Side-chain changes in a minibinder against platypus phospholipase A2

Target, phospholipase A2 from Ornithorhynchus anatinus: PKGLVQWVIVVQGSIYELRNMVQESTGQPAVPNYSTYGCYCSSARRGLPLDETDRCCHNHKCCHSQIRNCKLNSTYSYSFWDGIIRCISEDPCEQQLCQCDKIATYCMTHSLASYNKLYRYYPTQECVGAKMECKETLDLSASP

Starting binder, 92 residues: GIEYVKAVLAEKAGYFSEEDVAELNALLSKYDALAQQNKATDDEDEKERLDLQIFEVTVPLFQLIEAVGDDGVKPLKDALSDYIVANVNWMQ

Modelled complex:
């Protein structure tokens, strides 16, 4: 079968959802346009993000790192209509994974104007500096 | 799998020099070997080392295809992209 068949992904988890979500929202295939880009849309994970798109990926990795008690390869359900992503899954883990991917996807879509083709295949040895750091979110309160 | 990507390359070979076709086949074989090694190990240091090697192969693959500058090779780009998504954690 072809088309939008999403295989049950016991081992792969959310990697297919993110690929599809990015393509649907940005209009560009996620690979290679966002898989070897800059310092954070790649495996380098160090230095300052190069631009807006690279910051999307930096923040995406940080979003995933804050998810606890959850397999990061879990699958989730979402819909895409008229530019709007809705995370449908009721499971808290799946919802958190989907939200991280949704935020990154919107970030990438909103950063398309500054997307730099020269960064698409960025050499990892040029990513120098401190390893990836994630700002802790301020815990403004428990629930109000 | 990799054999599908190589079959698409063979169909699109007319867009490339003989030297570039040979290099693309070699890079595809190296990518697949590295991806399989990455899947076979649980050692995180080894996975990181393999990921860098996979990156070093992935870039010239896409650069050689894109250098053609003709939409006729799009099916090859698409096949390679699908293969990569199926075989590595590209956004992790």
């Amino acid at each position: 079968p072809k088309g939008l068949v999403q295989w049950v992904i016991v081992v792969q988890g959310s990697i297919y959802e993110l690929r599809n979500m990015v393509q649907e929202s940005t209009g560009q295939p996620a690979v290679p346009n966002y898989s070897t880009y800059g310092c954070y849309c790649s495996s380098a994970r160090r230095g300052l993000p190069l631009d807006e798109t690279d910051r999307c990926c930096h923040n995406h990795k940080c979003c995933h790192s804050q998810i606890r008690n959850c397999k990061l390869n879990s699958t989730y359900s979402y819909s895409f209509w008229d530019g709007i992503i809705r995370c449908i899954s009721e499971d808290p883990c799946e919802q958190q994974l989907c939200q991280c991917d949704k935020i990154a996807t919107y970030c990438m879509t909103h950063s398309l104007a500054s997307y730099n083709k020269l960064y698409r295949y960025y050499p990892t040895q040029e990513c120098v500096g401190a390893k990836m750091e994630c700002k802790e979110t301020l815990d403004l309160s428990a629930s109000p | 799998g990799i054999e599908y990507v190589k079959a698409v390359l063979a169909e699109k070979a007319g867009y490339f020099s003989e030297e570039d076709v040979a290099e693309l086949n070699a890079l595809l074989s190296k990518y697949d070997a590295l991806a399989q090694q990455n899947k076979a190990t649980d050692d995180e240091d080894e996975k990181e080392r393999l990921d860098l090697q996979i990156f070093e192969v992935t870039v010239p693959l896409f650069q050689l295809i894109e250098a053609v500058g003709d939409d006729g090779v799009k099916p090859l780009k698409d096949a390679l992209s699908d293969y990569i998504v199926a075989n590595v954690n590209w956004m992790q």

The site has two main parts. The binder's third helix lies against target Pro32, Thr36, Ser42, Arg120, Tyr121 and Thr124. Its fourth helix and C-terminal tail meet target Ile15, Tyr16, Leu18, Arg19, Arg45 and Lys61, and both regions touch target Val31. All structures and binding effects described here come from computation, not from experiment. Each variant is built on and compared with the baseline, the best design up to that point.

The first variant is F62Y+A86L. Binder Phe62, in the third helix, packs against target Val31, Pro32 and Tyr121, while Ala86, in the fourth, only grazes target Gln12 and Tyr16. The variant is predicted to be on par with the baseline and is not kept. Tyr62 retains Pro32 and Tyr121 but loses Val31, and Leu86 makes no lasting contact. The preserved aromatic ring probably supplies most of the original packing.

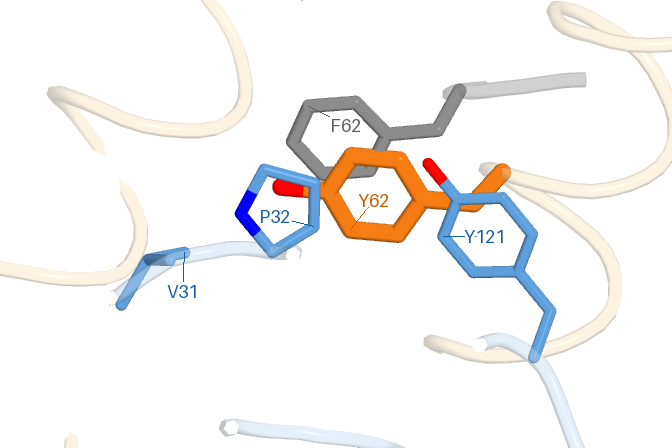
F62Y beside target Val31, Pro32 and Tyr121, with the old side chain gray, the new one orange and target residues blue. Each close-up shows one of several predicted models, with close polar atoms joined by dashes; only those that persist from model to model count as bonds in the text.

S81I+V85M changes two fourth-helix residues. Binder Ser81 rests against target Val31 and hydrogen-bonds to its backbone, and Val85 contacts target Tyr16, Arg19 and Val31. With these changes, the binder is predicted to bind worse. No reliable bound structure emerges, so the cause is uncertain, but two larger side chains may crowd the helix where it passes Val31.

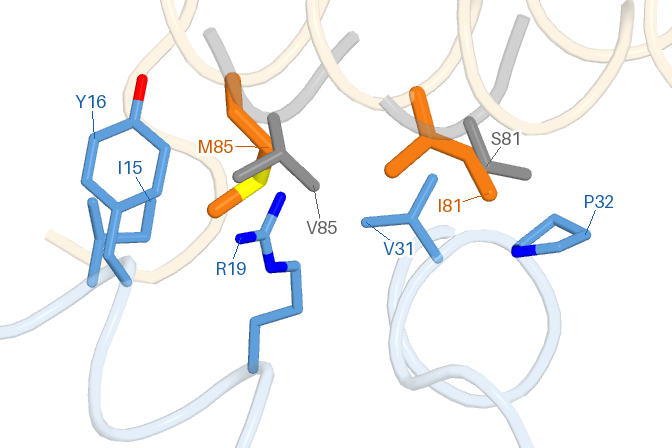
S81I and V85M with target Ile15, Tyr16, Arg19, Val31 and Pro32.

In E66Q+W90M, binder Glu66 of the third helix starts out forming a salt bridge with target Arg120, and both hydrogen-bonds to and packs against Tyr121. Trp90, in the tail, spans target Ile15, Leu18, Arg19, Ala30, Val31 and Ser35. The pair sharply reduces predicted affinity and leaves the binder's placement uncertain. Glutamine lacks the charge for a salt bridge and methionine lacks tryptophan's broad face, so either loss could contribute.

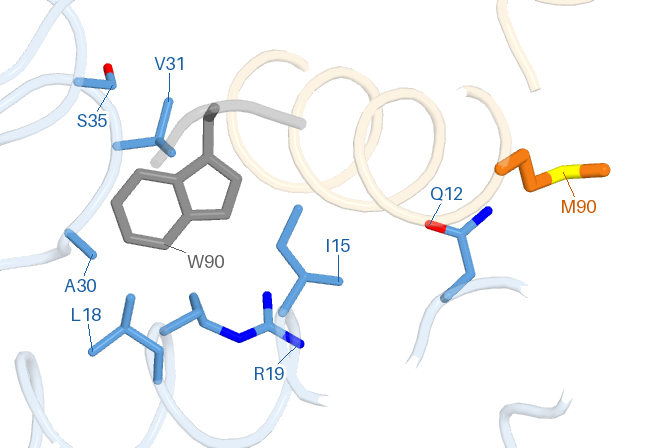
W90M, laid onto the baseline pose, with target Gln12, Ile15, Leu18, Arg19, Ala30, Val31 and Ser35.

V59F+S81T+N89T replaces binder Val59, which sits against target Tyr121, along with Ser81 beside target Val31 and Asn89, a tail residue that brushes target Ile15. These changes are expected to lower affinity substantially. The model cannot place the variant with confidence. Added bulk at position 59 or a branched side chain at 81 may obstruct close approach, though neither is tested alone.

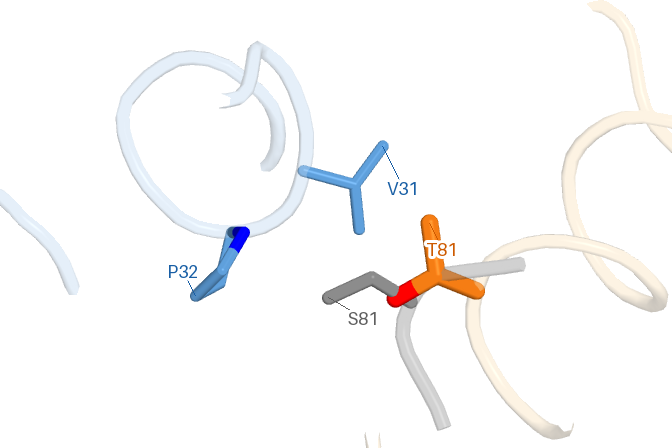
S81T beside target Val31 and Pro32.

A86V+Q92Y alters the binder's peripheral Ala86 and its terminal Gln92, which makes a backbone hydrogen bond to target Arg45. The computed effect on binding is about neutral, and the baseline stands. Tyr92 keeps that bond and adds packing against target His64 and Leu72, while Val86 only skims Tyr16. Binder Trp90 gains a backbone hydrogen bond to target Lys61 but loses its packing on Arg19, so gains and losses may cancel.

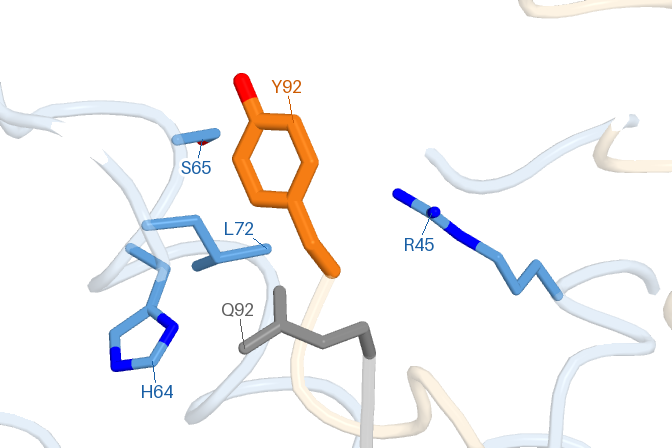
Q92Y with target Arg45, His64, Ser65 and Leu72.

E66I+S81T+M91Y replaces binder Glu66, the partner of target Arg120 and Tyr121, and Ser81, next to target Val31. It also changes tail residue Met91, which contacts target Leu18 and hydrogen-bonds through the backbone to Lys61. The binder's predicted hold on the target loosens greatly, and no dependable pose is found. Isoleucine can make neither of glutamate's polar interactions, a plausible cause, but the effect of Tyr91 cannot be separated out.

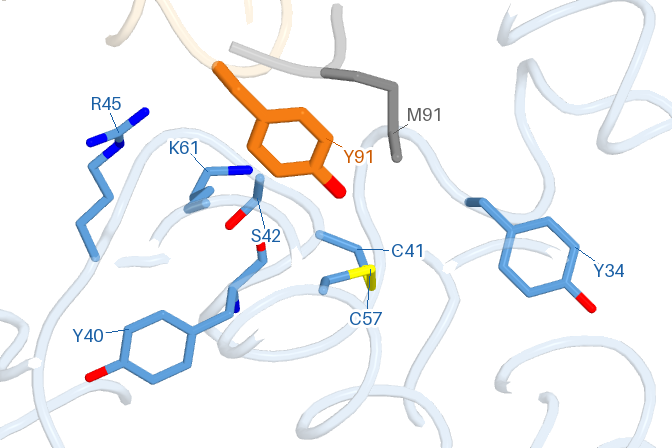
M91Y, laid onto the baseline pose, with target Tyr34, Tyr40, Cys41, Ser42, Arg45, Cys57 and Lys61.

E66R+S81T+Q92M changes the binder residues that bond to target Arg120 and Tyr121, to the Val31 backbone and to Arg45, respectively. The result is predicted to be a much poorer binder than the baseline, with no trustworthy bound structure. Arg66 would set a positive charge against Arg120, turning attraction into repulsion. Thr81 is also suspect, since all three variants carrying it fare badly.

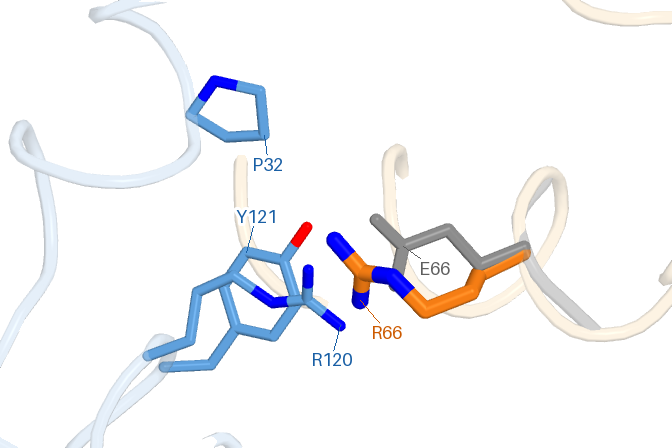
E66R, laid onto the baseline pose, with target Pro32, Arg120 and Tyr121.

D51I+E66P+Q92V combines a change at binder Asp51, a third-helix residue in slight contact with target Ser43, with changes at Glu66, paired with target Arg120, and Gln92, bonded to target Arg45. In the model this variant binds far worse, and its position on the target is unresolved. Proline removes the salt-bridging group and may also distort the helix, because it has no backbone amide hydrogen to donate.

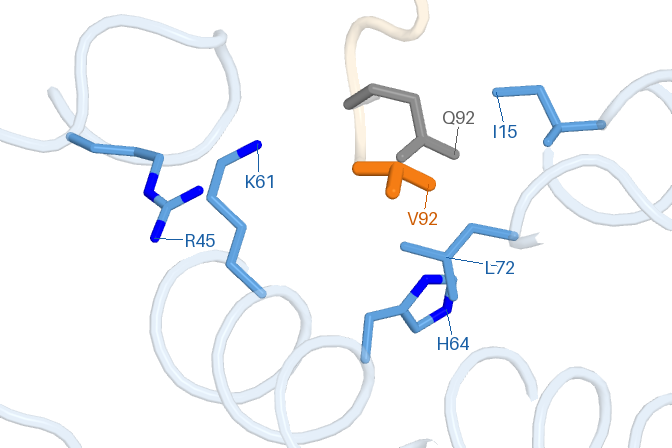
Q92V with target Ile15, Arg45, Lys61, His64 and Leu72.

K77S+S81A lies in the binder's fourth helix, where Lys77 has no persistent target contact and Ser81 hydrogen-bonds to the backbone of target Val31. The pair enhances predicted affinity and becomes the baseline. Ala81 packs against Val31 without the hydrogen bond, and Ser77 stays clear of the target. Given the isoleucine and threonine results, small size seems to matter more at position 81 than a hydroxyl. Alanine also favors helices, although Ser77 may share the credit.

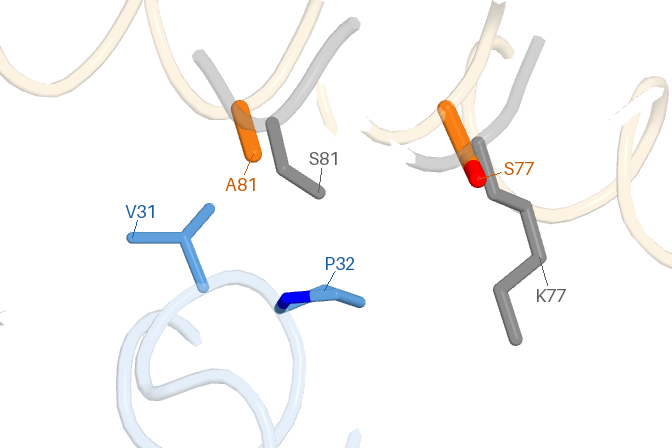
S81A and K77S with target Val31 and Pro32.

D82S+Q92E alters binder Asp82, which forms a salt bridge from the fourth helix to target Arg19, and Gln92, which in this baseline touches target His64 as well as bonding to Arg45. The changes are expected to lower affinity. Ser82 only brushes Tyr16 and Arg19, and Glu92 keeps the backbone bond but loses His64. The missing salt bridge is a likely cause, and the new charge at position 92 forms no replacement.

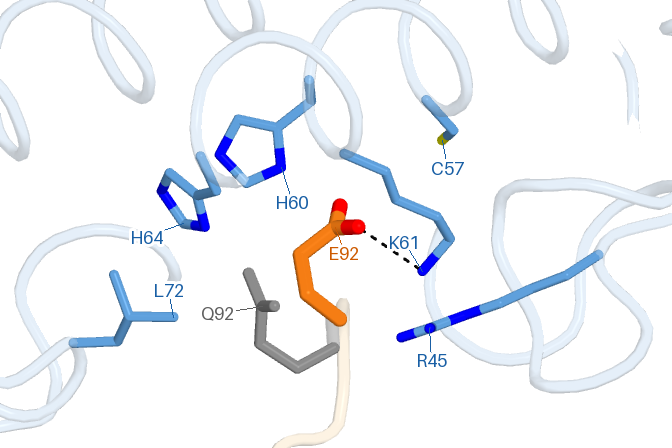
Q92E with target Arg45, Cys57, His60, Lys61, His64 and Leu72.

V59T+I84S puts hydroxyl groups at two hydrophobic binder positions. Val59 now packs against target Thr36 and Tyr121, and Ile84, in the fourth helix, against target Val31. The computed effect on binding is detrimental. Thr59 keeps only Tyr121, Ser84 hardly reaches Val31, and binder Met91 loses its backbone bond to target Lys61. Both positions probably need nonpolar surface, as neither hydroxyl finds a hydrogen-bond partner on the target.

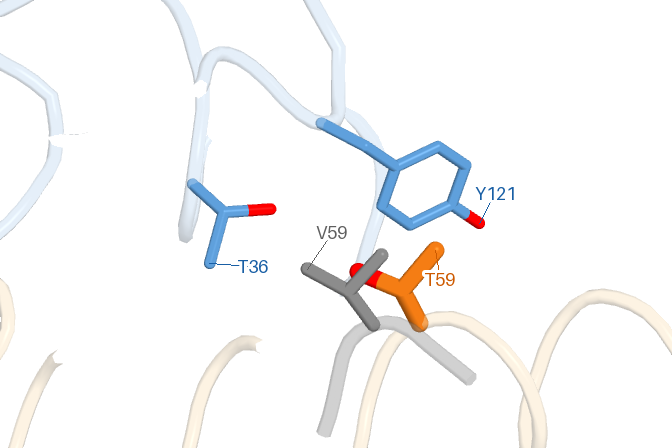
V59T beside target Thr36 and Tyr121.

E66Q+V88A changes binder Glu66, still engaged with target Arg120 and Tyr121, and tail residue Val88, which lightly touches target Ile15. The modelled hold on the target loosens. Gln66 keeps the hydrogen bond to Tyr121 but loses the packing and the salt bridge. Ala88 still grazes Ile15, while binder Ile84 loses its packing on target Val31. Because glutamine is nearly the same shape as glutamate, the result suggests that the charge itself matters. The steeper drop with E66Q+W90M hints that Trp90 matters too.

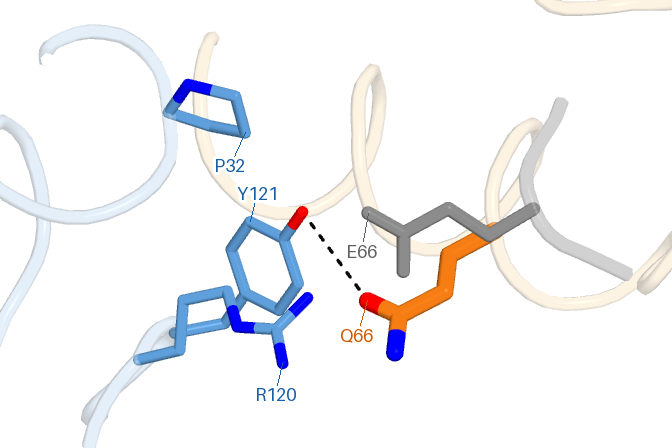
E66Q with target Pro32, Arg120 and Tyr121.

Q63F+E66K+I84V replaces binder Gln63, which lies against target Tyr121, together with Glu66, the partner of target Arg120, and Ile84, which covers target Val31. The variant is predicted to be a far poorer binder and yields no convincing pose. Lysine, like arginine, would be repelled by Arg120, although the shorter Val84 and bulkier Phe63 could add to the loss.

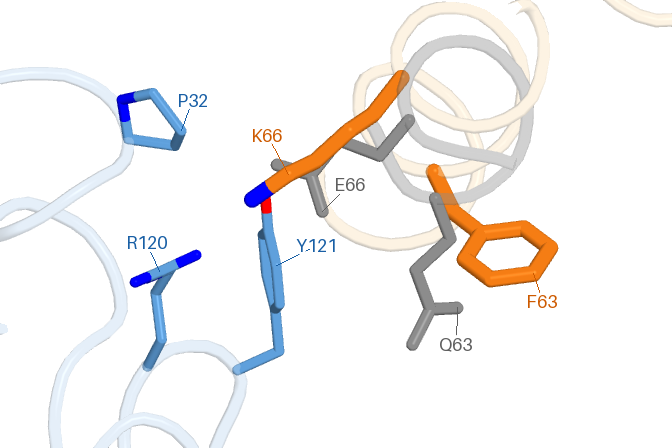
E66K and Q63F with target Pro32, Arg120 and Tyr121.

F55D+P60K falls within the binder's third helix. Phe55 packs against target Thr36, Ser42 and Thr124, and Pro60 makes no regular target contact. With this pair the binder is predicted to bind far better, and the variant becomes the baseline. Asp55 keeps contact with Thr36, packs against Ser43 and hydrogen-bonds to both its side chain and its backbone. Binder Leu52 gains contact with target Ala44, while Met91 loses its backbone bond to target Lys61. This polar target loop appears better matched by a hydrogen-bond acceptor than by a phenyl ring. Lys60 does not engage the target, but removing a proline may steady the helix, so either change could account for much of the gain.

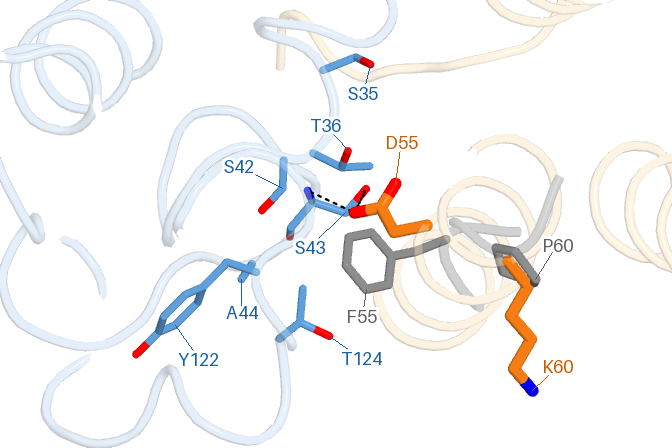
F55D and P60K with target Ser35, Thr36, Ser42, Ser43, Ala44, Tyr122 and Thr124.

Q63R+E66A changes two binder residues that contact target Tyr121, the second also bridging to Arg120. The pair greatly reduces predicted affinity. Arg63 still packs against Tyr121, whereas Ala66 loses all sustained contact. This points to position 66 as the main cause, consistent with every other variant that replaces the glutamate, though the added positive charge near Arg120 may also count.

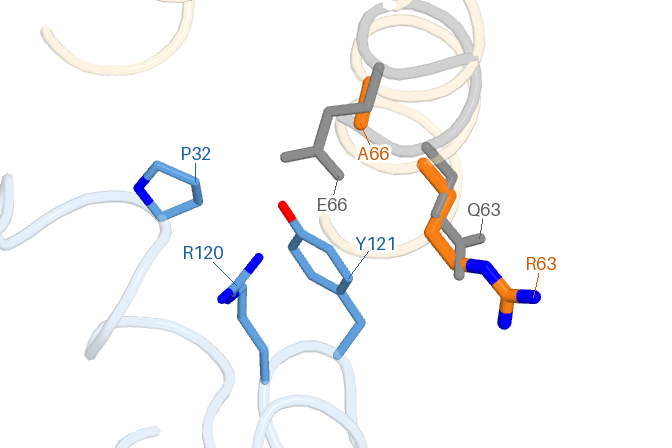
E66A and Q63R with target Pro32, Arg120 and Tyr121.

Y31L+G69Q+M91F includes two binder residues with no stable target contact, Tyr31 in the second helix and Gly69 in a loop. The third, Met91, now packs against target Ile15, Leu18 and His60. The changes are expected to raise affinity and are carried into the baseline. Phe91 keeps Ile15 and Leu18, exchanges His60 for His64 and regains the backbone bond to Lys61, while binder Leu52 loses target Ala44. A rigid, nonpolar ring may suit this patch. Leu31 and Gln69 remain off the interface but could help through the binder's fold.

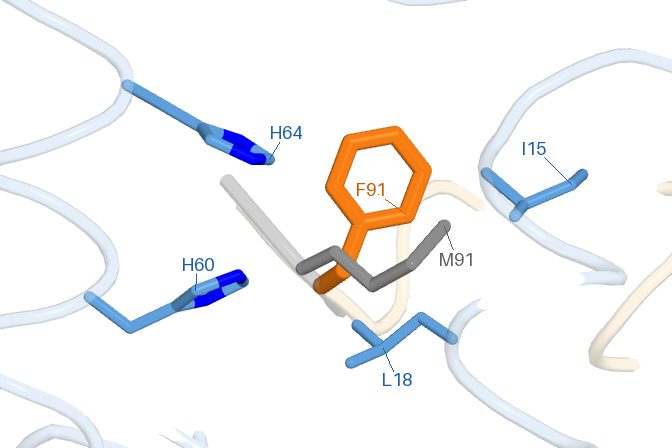
M91F with target Ile15, Leu18, His60 and His64.

E48A+D51E+F62Q alters three residues of the binder's third helix. Glu48 and Asp51 make glancing contact with target Lys131 and Ser43, respectively, and Phe62 packs against target Val31, Pro32 and Tyr121. The computed effect on binding is detrimental. Glu51 gains a salt bridge with Arg45 and a backbone hydrogen bond to Ser43, and binder Asp55 adds packing on Ser43. Ala48 loses its contact, and Gln62 keeps only Pro32 and Tyr121. Tyr62 also lacks the Val31 contact without an evident penalty, so loss of the aromatic ring is a likelier explanation, though the contacts do not settle it.

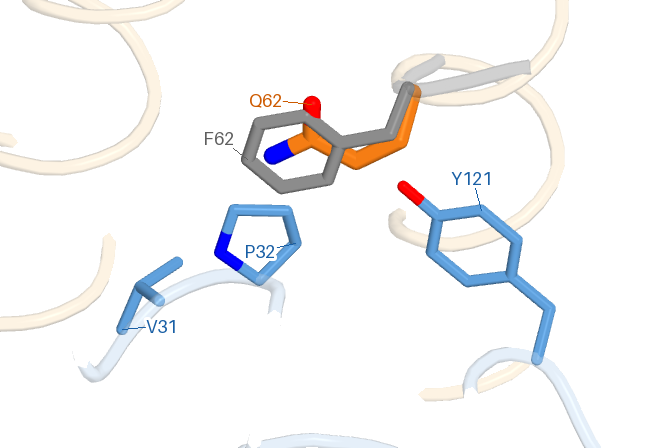
F62Q with target Val31, Pro32 and Tyr121.

The best design overall carries Y31L+F55D+P60K+G69Q+K77S+S81A+M91F. It is predicted to bind far better than the starting binder, and its interface is modelled with confidence.

Final binder: GIEYVKAVLAEKAGYFSEEDVAELNALLSKLDALAQQNKATDDEDEKERLDLQIDEVTVKLFQLIEAVQDDGVKPLSDALADYIVANVNWFQ

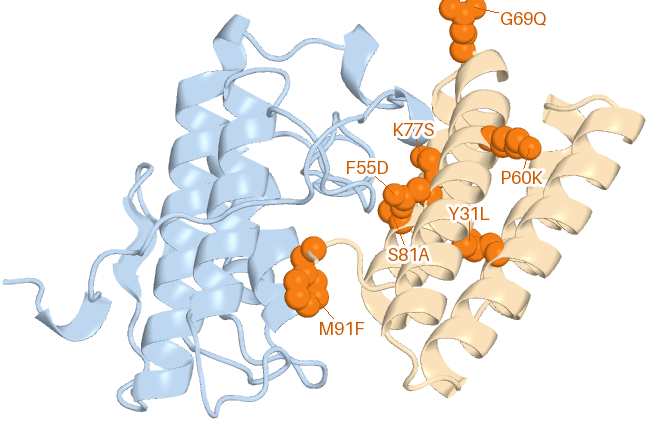
The final complex, with the target pale blue, the binder pale orange and side chains that differ from the start as orange spheres.

The predictions favor a binder that pairs acidic side chains with the target's arginines: Glu66 with Arg120 and Asp82 with Arg19. Between them, target Val31, Pro32 and Tyr121 call for close, largely nonpolar packing, supplied by an aromatic ring at binder position 62, Val59, Ile84, Val85 and a small residue such as alanine at 81. Target Ser43 is well matched by a short hydrogen-bond acceptor, Asp55. In the tail, Trp90 and Phe91 cover the patch around target Ile15 and Leu18, and backbone hydrogen bonds reach Arg45 and Lys61. Binder position 86 appears tolerant.

The predictions disfavor neutral or positive residues at binder position 66, branched residues at 81, polar replacements at 59 and 84, a nonaromatic residue at 62, and loss of Asp82 or Trp90. Every variant combines several changes, so these preferences are inferences, best supported at positions 66 and 81, where the pattern repeats.